# Nanobody design against a Herbaspirillum DUF3297 family protein

Target sequence: MNDTAQRPSFPDRLSVDPRSPHYVAAVFEFDVGIKLNGKEFNNVGEYCISEGWIKIPAGRALDRKGNPMMTKLKGQVEPFYR

Starting nanobody, numbered sequentially along the chain: QVQLQESGGGLVQAGGSLRLSCAASGSTSNIIYEGWYRQAPGKQRELLASIMDDGSTDYADSVKDRFTISRDNAKNTVYLQINSLKPEDTAVYYCNSLRLTRGNNVPAYWGQGTQVTVSS

Here is the predicted structure of the unmutated complex.
Amino acid sequence: MNDTAQRPSFPDRLSVDPRSPHYVAAVFEFDVGIKLNGKEFNNVGEYCISEGWIKIPAGRALDRKGNPMMTKLKGQVEPFYR
Amino acid sequence: QVQLQESGGGLVQAGGSLRLSCAASGSTSNIIYEGWYRQAPGKQRELLASIMDDGSTDYADSVKDRFTISRDNAKNTVYLQINSLKPEDTAVYYCNSLRLTRGNNVPAYWGQGTQVTVSS
């Protein structure tokens, strides 16, 4: 069964937001993890490998439009499939 | 359980400088990120500068030549030196910190803000 499933290569930049140009639905058919500098982080909203960052929510803070405020953490990004 | 307190804001003439402070108290172990933001009336809160636990820094393009972030670990305090101030820098300035906890969760803490007003 899993032998017919093909996990796509991770893109250089990936967003969980379906409205983003960096959303890649095929990747999210699988359980995705994100490491930054060897440490795994929950709730990563977006990453970029070549620019070396992840974005995570700044707690429950929201901007004026109701979107989560995002914090950019710099480092070596490593996405992986569990 | 992290409390953040900003200070150092005030009224300053264009071309002037201020040094903002963000003092952290409480459970400050494993803070991995500290950032400075600002919010002008009617505008979104924007990131200005950040510093990671490894000491690396990042700046928004709009301020990178005028603002400097630094940290004094002994005082659990992060500073933002803001130079060559312009009227468009008028805003409430906030600091935040992110703490890495068990289970890979990253709670965020925010201060109440300090007002910076730049007159021409």
């Amino acid at each position: 069964m899993n032998d017919t499933a093909q996990r796509p290569s991770f893109p250089d930049r990936l967003s969980v937001d379906p409205r983003s140009p960096h959303y890649v639905a095929a990747v999210f058919e699988f359980d995705v993890g994100i490491k930054l500098n060897g440490k795994e982080f929950n709730n990563v909203g977006e990453y970029c490998i070549s620019e070396g960052w992840i974005k995570i929510p700044a707690g429950r803070a929201l901007d004026r439009k109701g979107n989560p405020m995002m914090t950019k953490l710099k480092g070596q990004v490593e996405p992986f499939y569990r | 359980q992290v409390q953040l307190q900003e200070s150092g804001g005030g009224l300053v003439q264009a071309g002037g400088s201020l040094r903002l402070s963000c003092a952290a108290s409480g459970s400050t172990s494993n803070i991995i990120y500290e950032g400075w933001y600002r919010q002008a009336p009617g505008k979104q809160r924007e990131l200005l500068a950040s510093i990671m636990d490894d000491g690396s820094t990042d700046y928004a393009d709009s301020v990178k030549d005028r603002f400097t972030i630094s940290r004094d670990n002994a005082k659990n305090t992060v500073y933002l030196q803001i130079n060559s101030l312009k009227p468009e820098d008028t805003a409430v300035y906030y600091c935040n910190s992110l703490r890495l906890t068990r289970g890979n969760n990253v709670p965020a803490y925010w201060g109440q803000g300090t007002q910076v007003t730049v007159s021409s």

Every structure and binding outcome described here is a computational prediction, not a measurement.

## The hydrophobic patch and CDR3

Design 1 applies Ile32Leu/Leu98Met to the starting nanobody, the first baseline. Should these mutations be made, recognition of the target is predicted to deteriorate. In the baseline, Ile32 of CDR1 rests on target Phe41, and Leu98 of CDR3 on target Thr71 and Leu73. The variant has no reliable modelled placement, so its contacts are unknown. Both replacements are hydrophobic, which suggests that shape also matters at one or both sites.

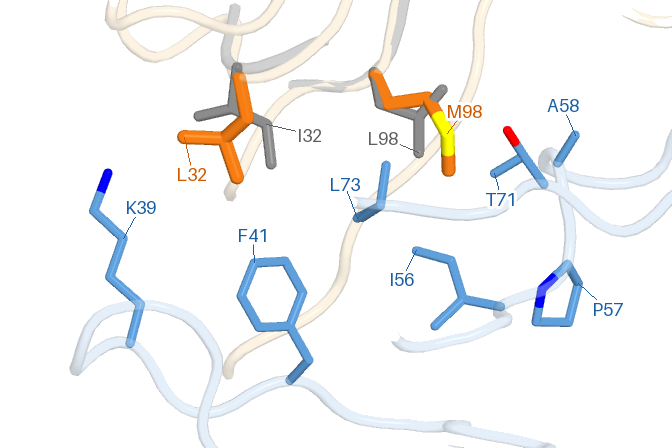
Ile32Leu/Leu98Met near target Phe41, Thr71 and Leu73, with old side chains gray, new ones orange and target residues blue. Only one of the repeated predictions is pictured each time, with dashes for its possible hydrogen bonds; the text goes by what most predictions agree on, which may be fewer bonds.

Design 2 is Gly103Ser, in CDR3. Following this mutation, the modelled complex is far more stable, and the design becomes the baseline. Both residues hydrogen-bond to target Asn42 through their backbone, while framework Gly42 loses its backbone bond to target Arg64. These contacts do not explain the gain, though serine may restrain a loop that glycine leaves flexible.

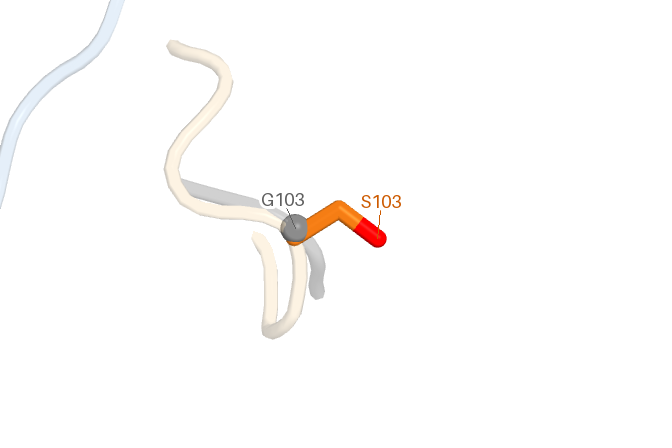
Gly103Ser, with no target residue close enough to draw.

Design 3 is Pro107Leu, also in CDR3. Its predicted binding resembles that of the baseline, which is retained. Neither side chain touches the target steadily. Elsewhere, binder Ile32 gains contact with target Leu73, while framework Tyr37 and Arg45 leave target Met69 and CDR2 Met52 leaves target Lys74.

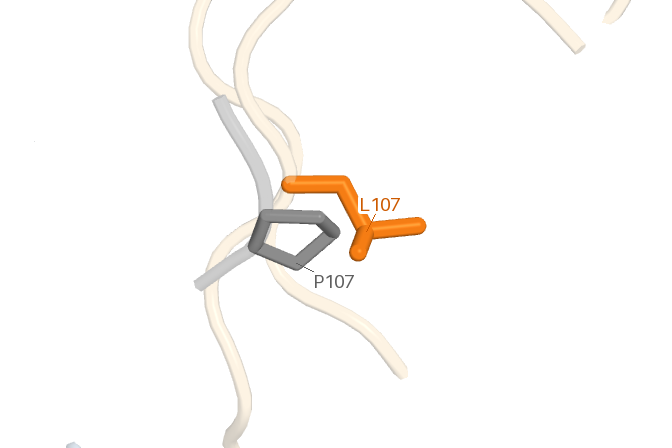
Pro107Leu, with no target residue within drawing range.

When design 4 introduces Tyr33Asn/Val106Tyr into the baseline, predicted binding is greatly weakened. Tyr33 of CDR1 lies against target Thr71 and Leu73, and Val106 of CDR3 against target Phe41 and Ile56. No dependable arrangement emerges for the variant. Asparagine may cover too little of the target strand, or tyrosine may crowd the space that valine fills.

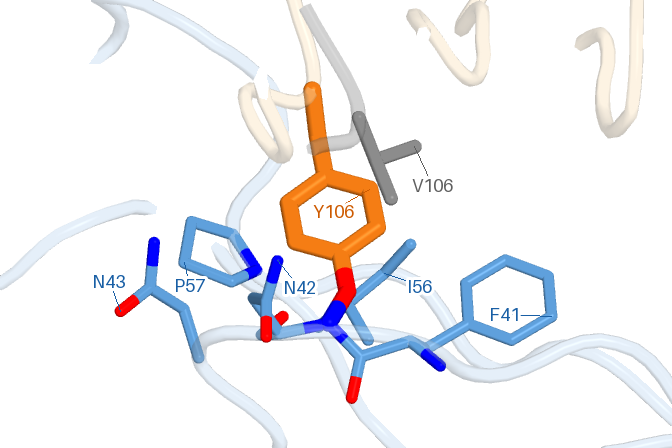
Val106Tyr beside target Phe41, Asn42 and Ile56.

Design 5 makes Arg99Gln/Asn104Ser/Asn105Asp in CDR3. As a result, predicted affinity is gained, and all three mutations enter the baseline. Ser104 keeps asparagine's packing against target Glu40 and its backbone-to-backbone bond with target Asn42. It adds a hydrogen bond to the Glu40 backbone and contact with target Phe41.

Binder position 105 bonds to target Asn42 either way, position 99 makes no lasting contact, and CDR2 Asp53 loses its salt bridge to target Lys39. A short hydroxyl side chain plausibly suits this target loop, but the three mutations' effects cannot be separated.

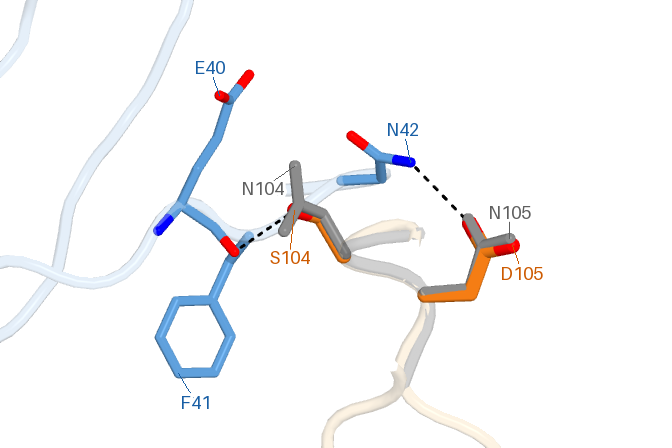
Asn104Ser/Asn105Asp alongside target Glu40, Phe41 and Asn42.

## The target's Thr71–Lys74 strand and nearby loops

Design 6 is Tyr33Ser/Ala108Tyr. Should this pair be introduced, recognition is expected to deteriorate sharply. It removes the ring that covers target Thr71 and Leu73, and puts a large one where CDR3 Ala108 meets target Ala58. The variant cannot be placed with confidence, and either lost packing or crowding could be responsible.

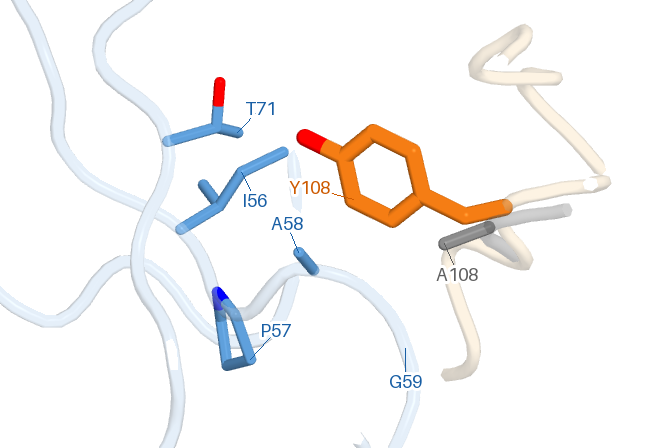
Ala108Tyr near target Pro57, Ala58 and Gly59.

Following Met52Asp/Ser104Glu in design 7, the complex is predicted to be much less stable. Baseline Met52 lies on target Leu73 and Lys74, and Ser104 bonds to the backbone of target Glu40. The new contacts are unresolved. Aspartate would bring charge against a hydrophobic leucine, and glutamate could be repelled by Glu40.

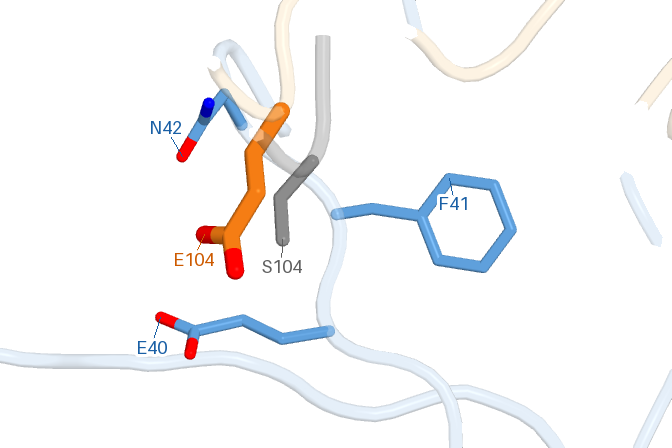
Ser104Glu beside target Glu40, Phe41 and Asn42.

Design 8 is Tyr33Gly/Ala108Gly, and its computed binding trails far behind the baseline's. Glycine removes the side chains that touch target Thr71, Leu73 and Ala58, and no convincing complex emerges. Lost packing and a looser backbone are both plausible causes.

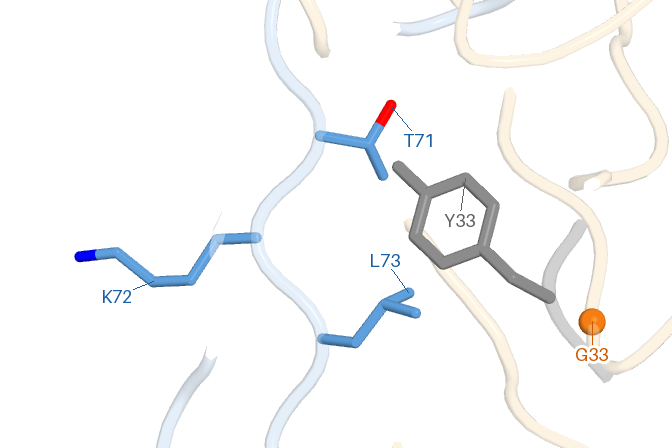
Tyr33Gly near target Thr71, Lys72 and Leu73, with the variant laid onto the earlier design's pose.

When design 9 introduces Pro107Leu into the current baseline, predicted binding is essentially unchanged, and the baseline stands. Position 107 again has no steady partner. Binder Asp53 regains its salt bridge to target Lys39, while binder Met52 and Leu98 lose contact with target Lys74 and Leu73, respectively.

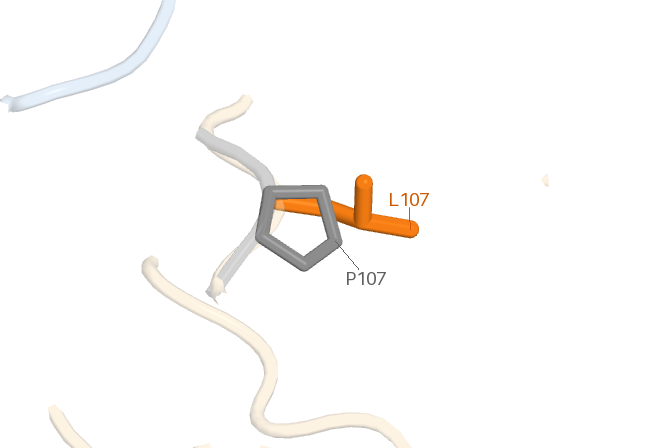
Pro107Leu, with no target residue near enough to show.

Design 10 makes Asp58Leu/Leu98Tyr/Ala108Pro. As a result, much predicted affinity is lost. Leucine cannot replace the salt bridge from CDR2 Asp58 to target Lys74. Tyrosine may overfill Leu98's place on target Thr71 and Leu73, and proline may distort the binder backbone beside target Ala58. With no reliable model of the complex, these remain possibilities.

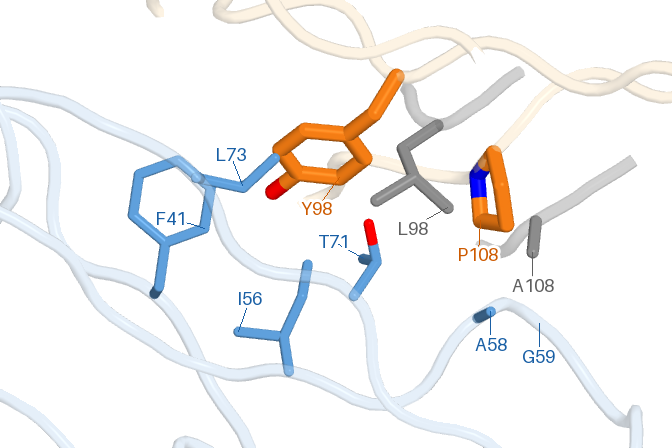
Leu98Tyr/Ala108Pro near target Ala58, Thr71 and Leu73.

Design 11 is Ser56Val/Pro107Leu. Should both mutations be made, recognition is predicted to improve, and both are carried forward. In CDR2, Ser56 has no steady contact, whereas Val56 packs against target Lys74, plausibly along its hydrocarbon stem. Leu107 still lacks a partner. Since Pro107Leu alone is neutral on the same baseline, valine probably supplies the gain, alone or in concert with it.

Elsewhere, binder Asp53 recovers its bridge to target Lys39, and binder Asp58 adds packing against Lys74. Binder Leu98 trades target Leu73 for target Ala58, and framework Tyr37 loses contact with target Met69.

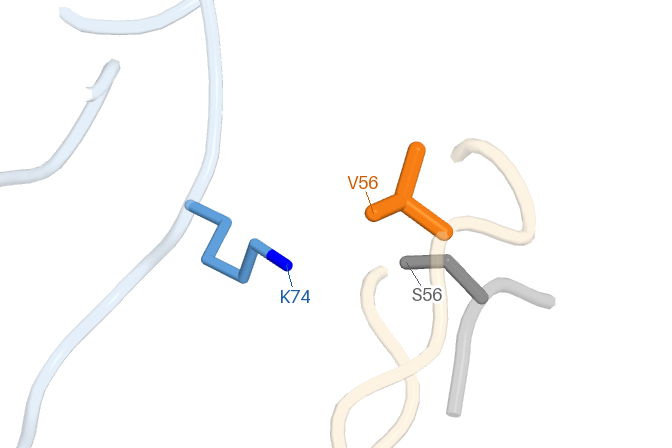
Ser56Val beside target Lys74.

## The target's Lys39–Asn42 loop and the CDR2 contacts

Following Asp53Asn/Leu98Ile in design 12, the modelled complex is far less stable. Asparagine lacks the charge that pairs with target Lys39, and isoleucine branches closer to the backbone where Leu98 meets target Ala58 and Thr71. The variant's placement is uncertain. Design 5 improves despite losing the Lys39 bridge, so that loss may not be the whole explanation.

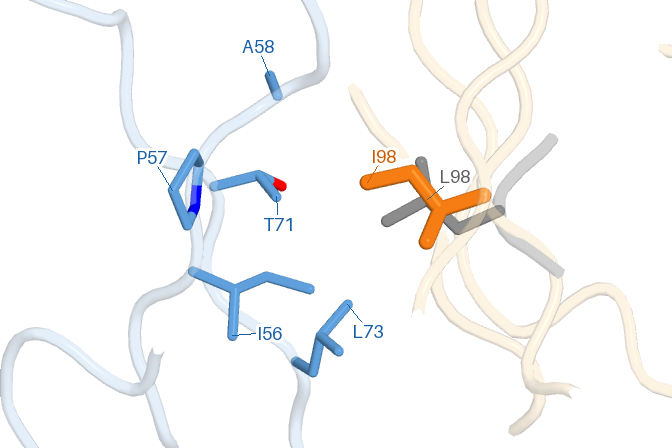
Leu98Ile among target Ile56, Ala58, Thr71 and Leu73.

Design 13 is Asp58Tyr/Ser104Ile, and its predicted binding falls far short of the baseline's. Binder Asp58 now bridges to target Lys72 and Lys74, which neutral tyrosine cannot do. Isoleucine puts bulk in place of the hydroxyl that bonds to the backbone of target Glu40. Either change could explain why no clear binding mode is found.

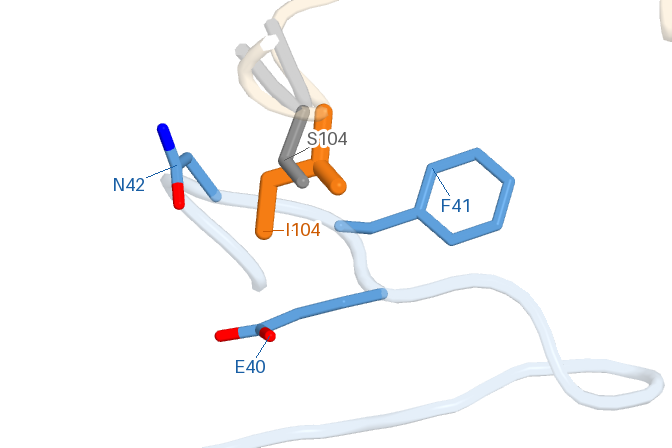
Ser104Ile near target Glu40, Phe41 and Asn42, with the variant overlaid on the earlier design's pose.

Design 14 makes Ser29Asp/Ser104Gly/Asp105Asn. As a result, computed affinity drops steeply. Gly104 keeps the backbone bond with target Asn42 but loses the hydrogen bond to target Glu40 and the packing against Glu40 and Phe41. Asn105 still bonds to Asn42, and CDR1 position 29 has no stable contact before or after. The visible losses are at position 104, although the other mutations may contribute.

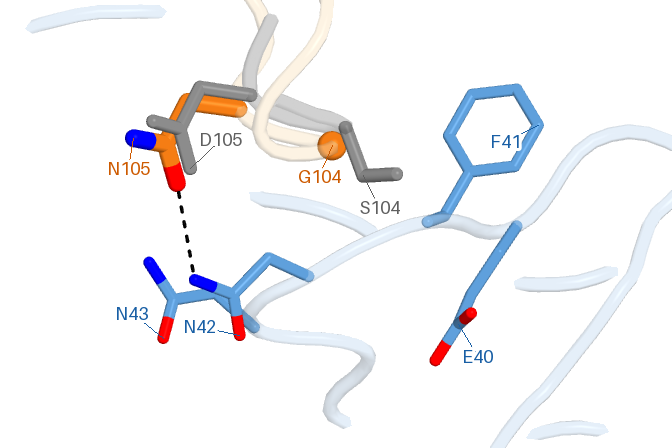
Ser104Gly/Asp105Asn alongside target Glu40 through Asn43.

Design 15 is Leu100Met/Ser103Pro/Ala108Tyr. Should these CDR3 mutations be made, recognition is expected to deteriorate greatly. In the baseline, Leu100 lies against target Lys39 and Phe41, the Ser103 backbone bonds to target Asn42, and Ala108 touches target Ala58. The variant has no trustworthy placement. Methionine may fit less snugly, proline may bend the loop, or tyrosine may be too large.

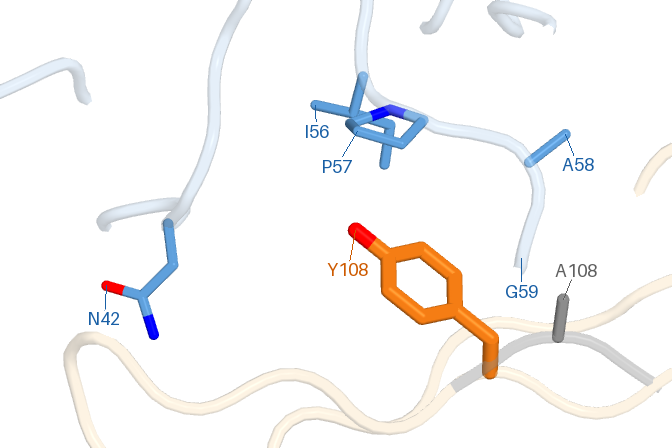
Ala108Tyr beside target Ile56 through Gly59.

Following Thr57Met/Ser103His in design 16, the complex is predicted to be about equally stable, and the baseline is kept. Thr57 of CDR2 only grazes target Lys74, and methionine makes no steady contact. His103 preserves the bond to target Asn42, probably because that bond uses the binder's backbone.

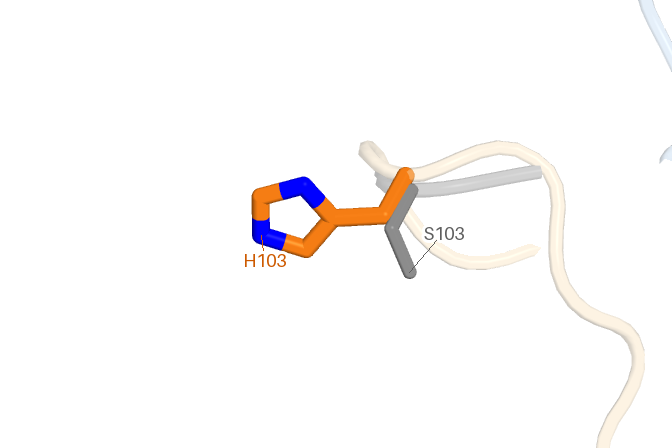
Ser103His, with no target residue close enough to appear.

Design 17 is Ile32Leu/Asp53Asn/Leu100Gln, and its modelled binding trails the baseline's by a wide margin. Baseline Ile32 touches target Phe41 and Leu73, Asp53 pairs with target Lys39, and Leu100 covers Lys39 and Phe41. The new contacts cannot be assigned, but reshaped packing, lost charge and a polar amide beside Phe41 could each hurt.

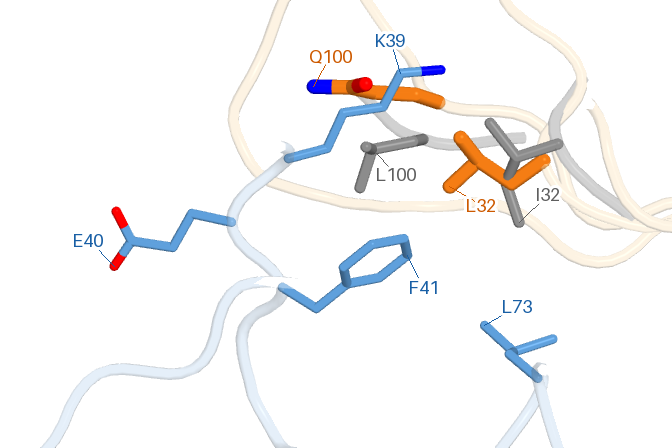
Ile32Leu/Leu100Gln near target Lys39, Phe41 and Leu73, with the variant superposed on the earlier design's pose.

When design 18 introduces Asp53Tyr/Ser104Leu/Ala108Lys, predicted binding is severely weakened. The mutations remove the charge facing target Lys39 and the hydroxyl facing target Glu40, and put a long, charged side chain where alanine meets target Ala58. No well-defined complex is available to distinguish these effects.

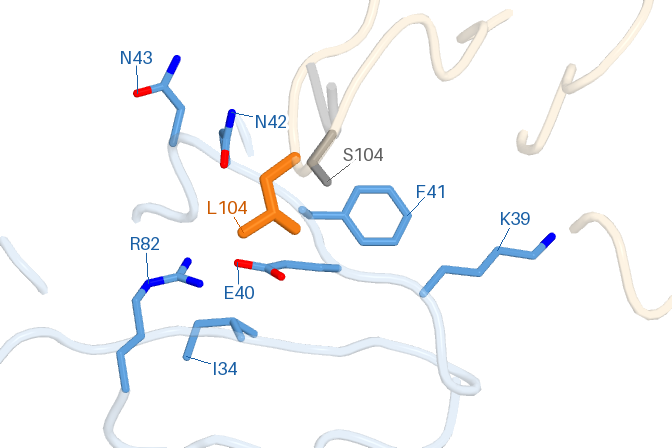
Ser104Leu near target Lys39 through Asn43, with the variant laid onto the earlier design's pose.

Design 19 makes Asp53Lys/Val56His in CDR2. As a result, a great deal of predicted affinity is lost. Lysine would turn attraction to target Lys39 into repulsion, and the larger, more polar histidine may not reproduce valine's packing against target Lys74. Both explanations are inferences, since the variant's position on the target is uncertain.

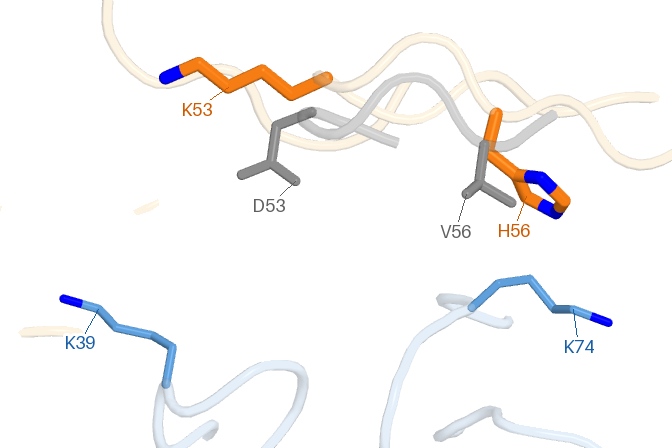
Asp53Lys/Val56His beside target Lys39 and Lys74.

## The whole interface

The best design overall is design 11, which carries Ser56Val/Arg99Gln/Gly103Ser/Asn104Ser/Asn105Asp/Pro107Leu. It is predicted to bind far better than the starting nanobody, and its interface is modelled with confidence.

Final sequence: QVQLQESGGGLVQAGGSLRLSCAASGSTSNIIYEGWYRQAPGKQRELLASIMDDGVTDYADSVKDRFTISRDNAKNTVYLQINSLKPEDTAVYYCNSLQLTRSSDVLAYWGQGTQVTVSS

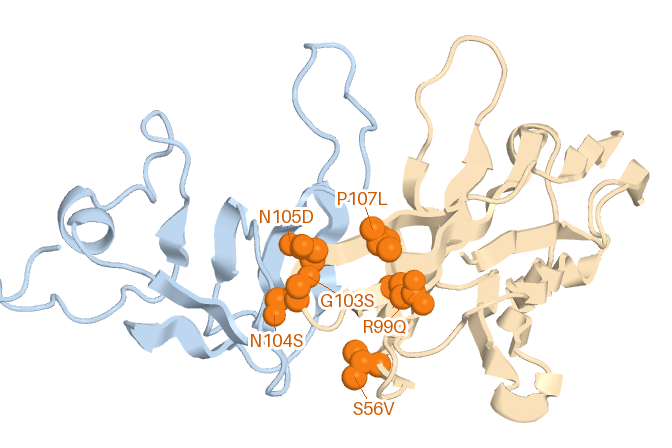
The final complex, with the target pale blue, the binder pale orange and side chains that differ from the start as orange spheres.

The predictions favor a CDR3 that hydrogen-bonds along the target's Glu40–Asn42 loop, with a small hydroxyl side chain at binder position 104 and aspartate at 105. At 103, serine is strongly preferred to glycine, and histidine appears to be tolerated.

They also favor closely fitted hydrophobic packing. Binder Ile32, Leu100 and Val106 surround target Phe41, binder Tyr33, Met52 and Leu98 cover target Thr71 and Leu73, and the small binder Ala108 meets target Ala58. In CDR2, acidic Asp53 faces target Lys39, acidic Asp58 faces target Lys72 and Lys74, and nonpolar Val56 rests against Lys74.

The predictions disfavor designs that shrink Tyr33, reshape Ile32 or Leu98, enlarge Val106, replace Ala108 or Ser104, make the hydrophobic contacts polar, or remove the acids at 53 and 58. Each of these changes appears only alongside other mutations, so its individual cost remains uncertain.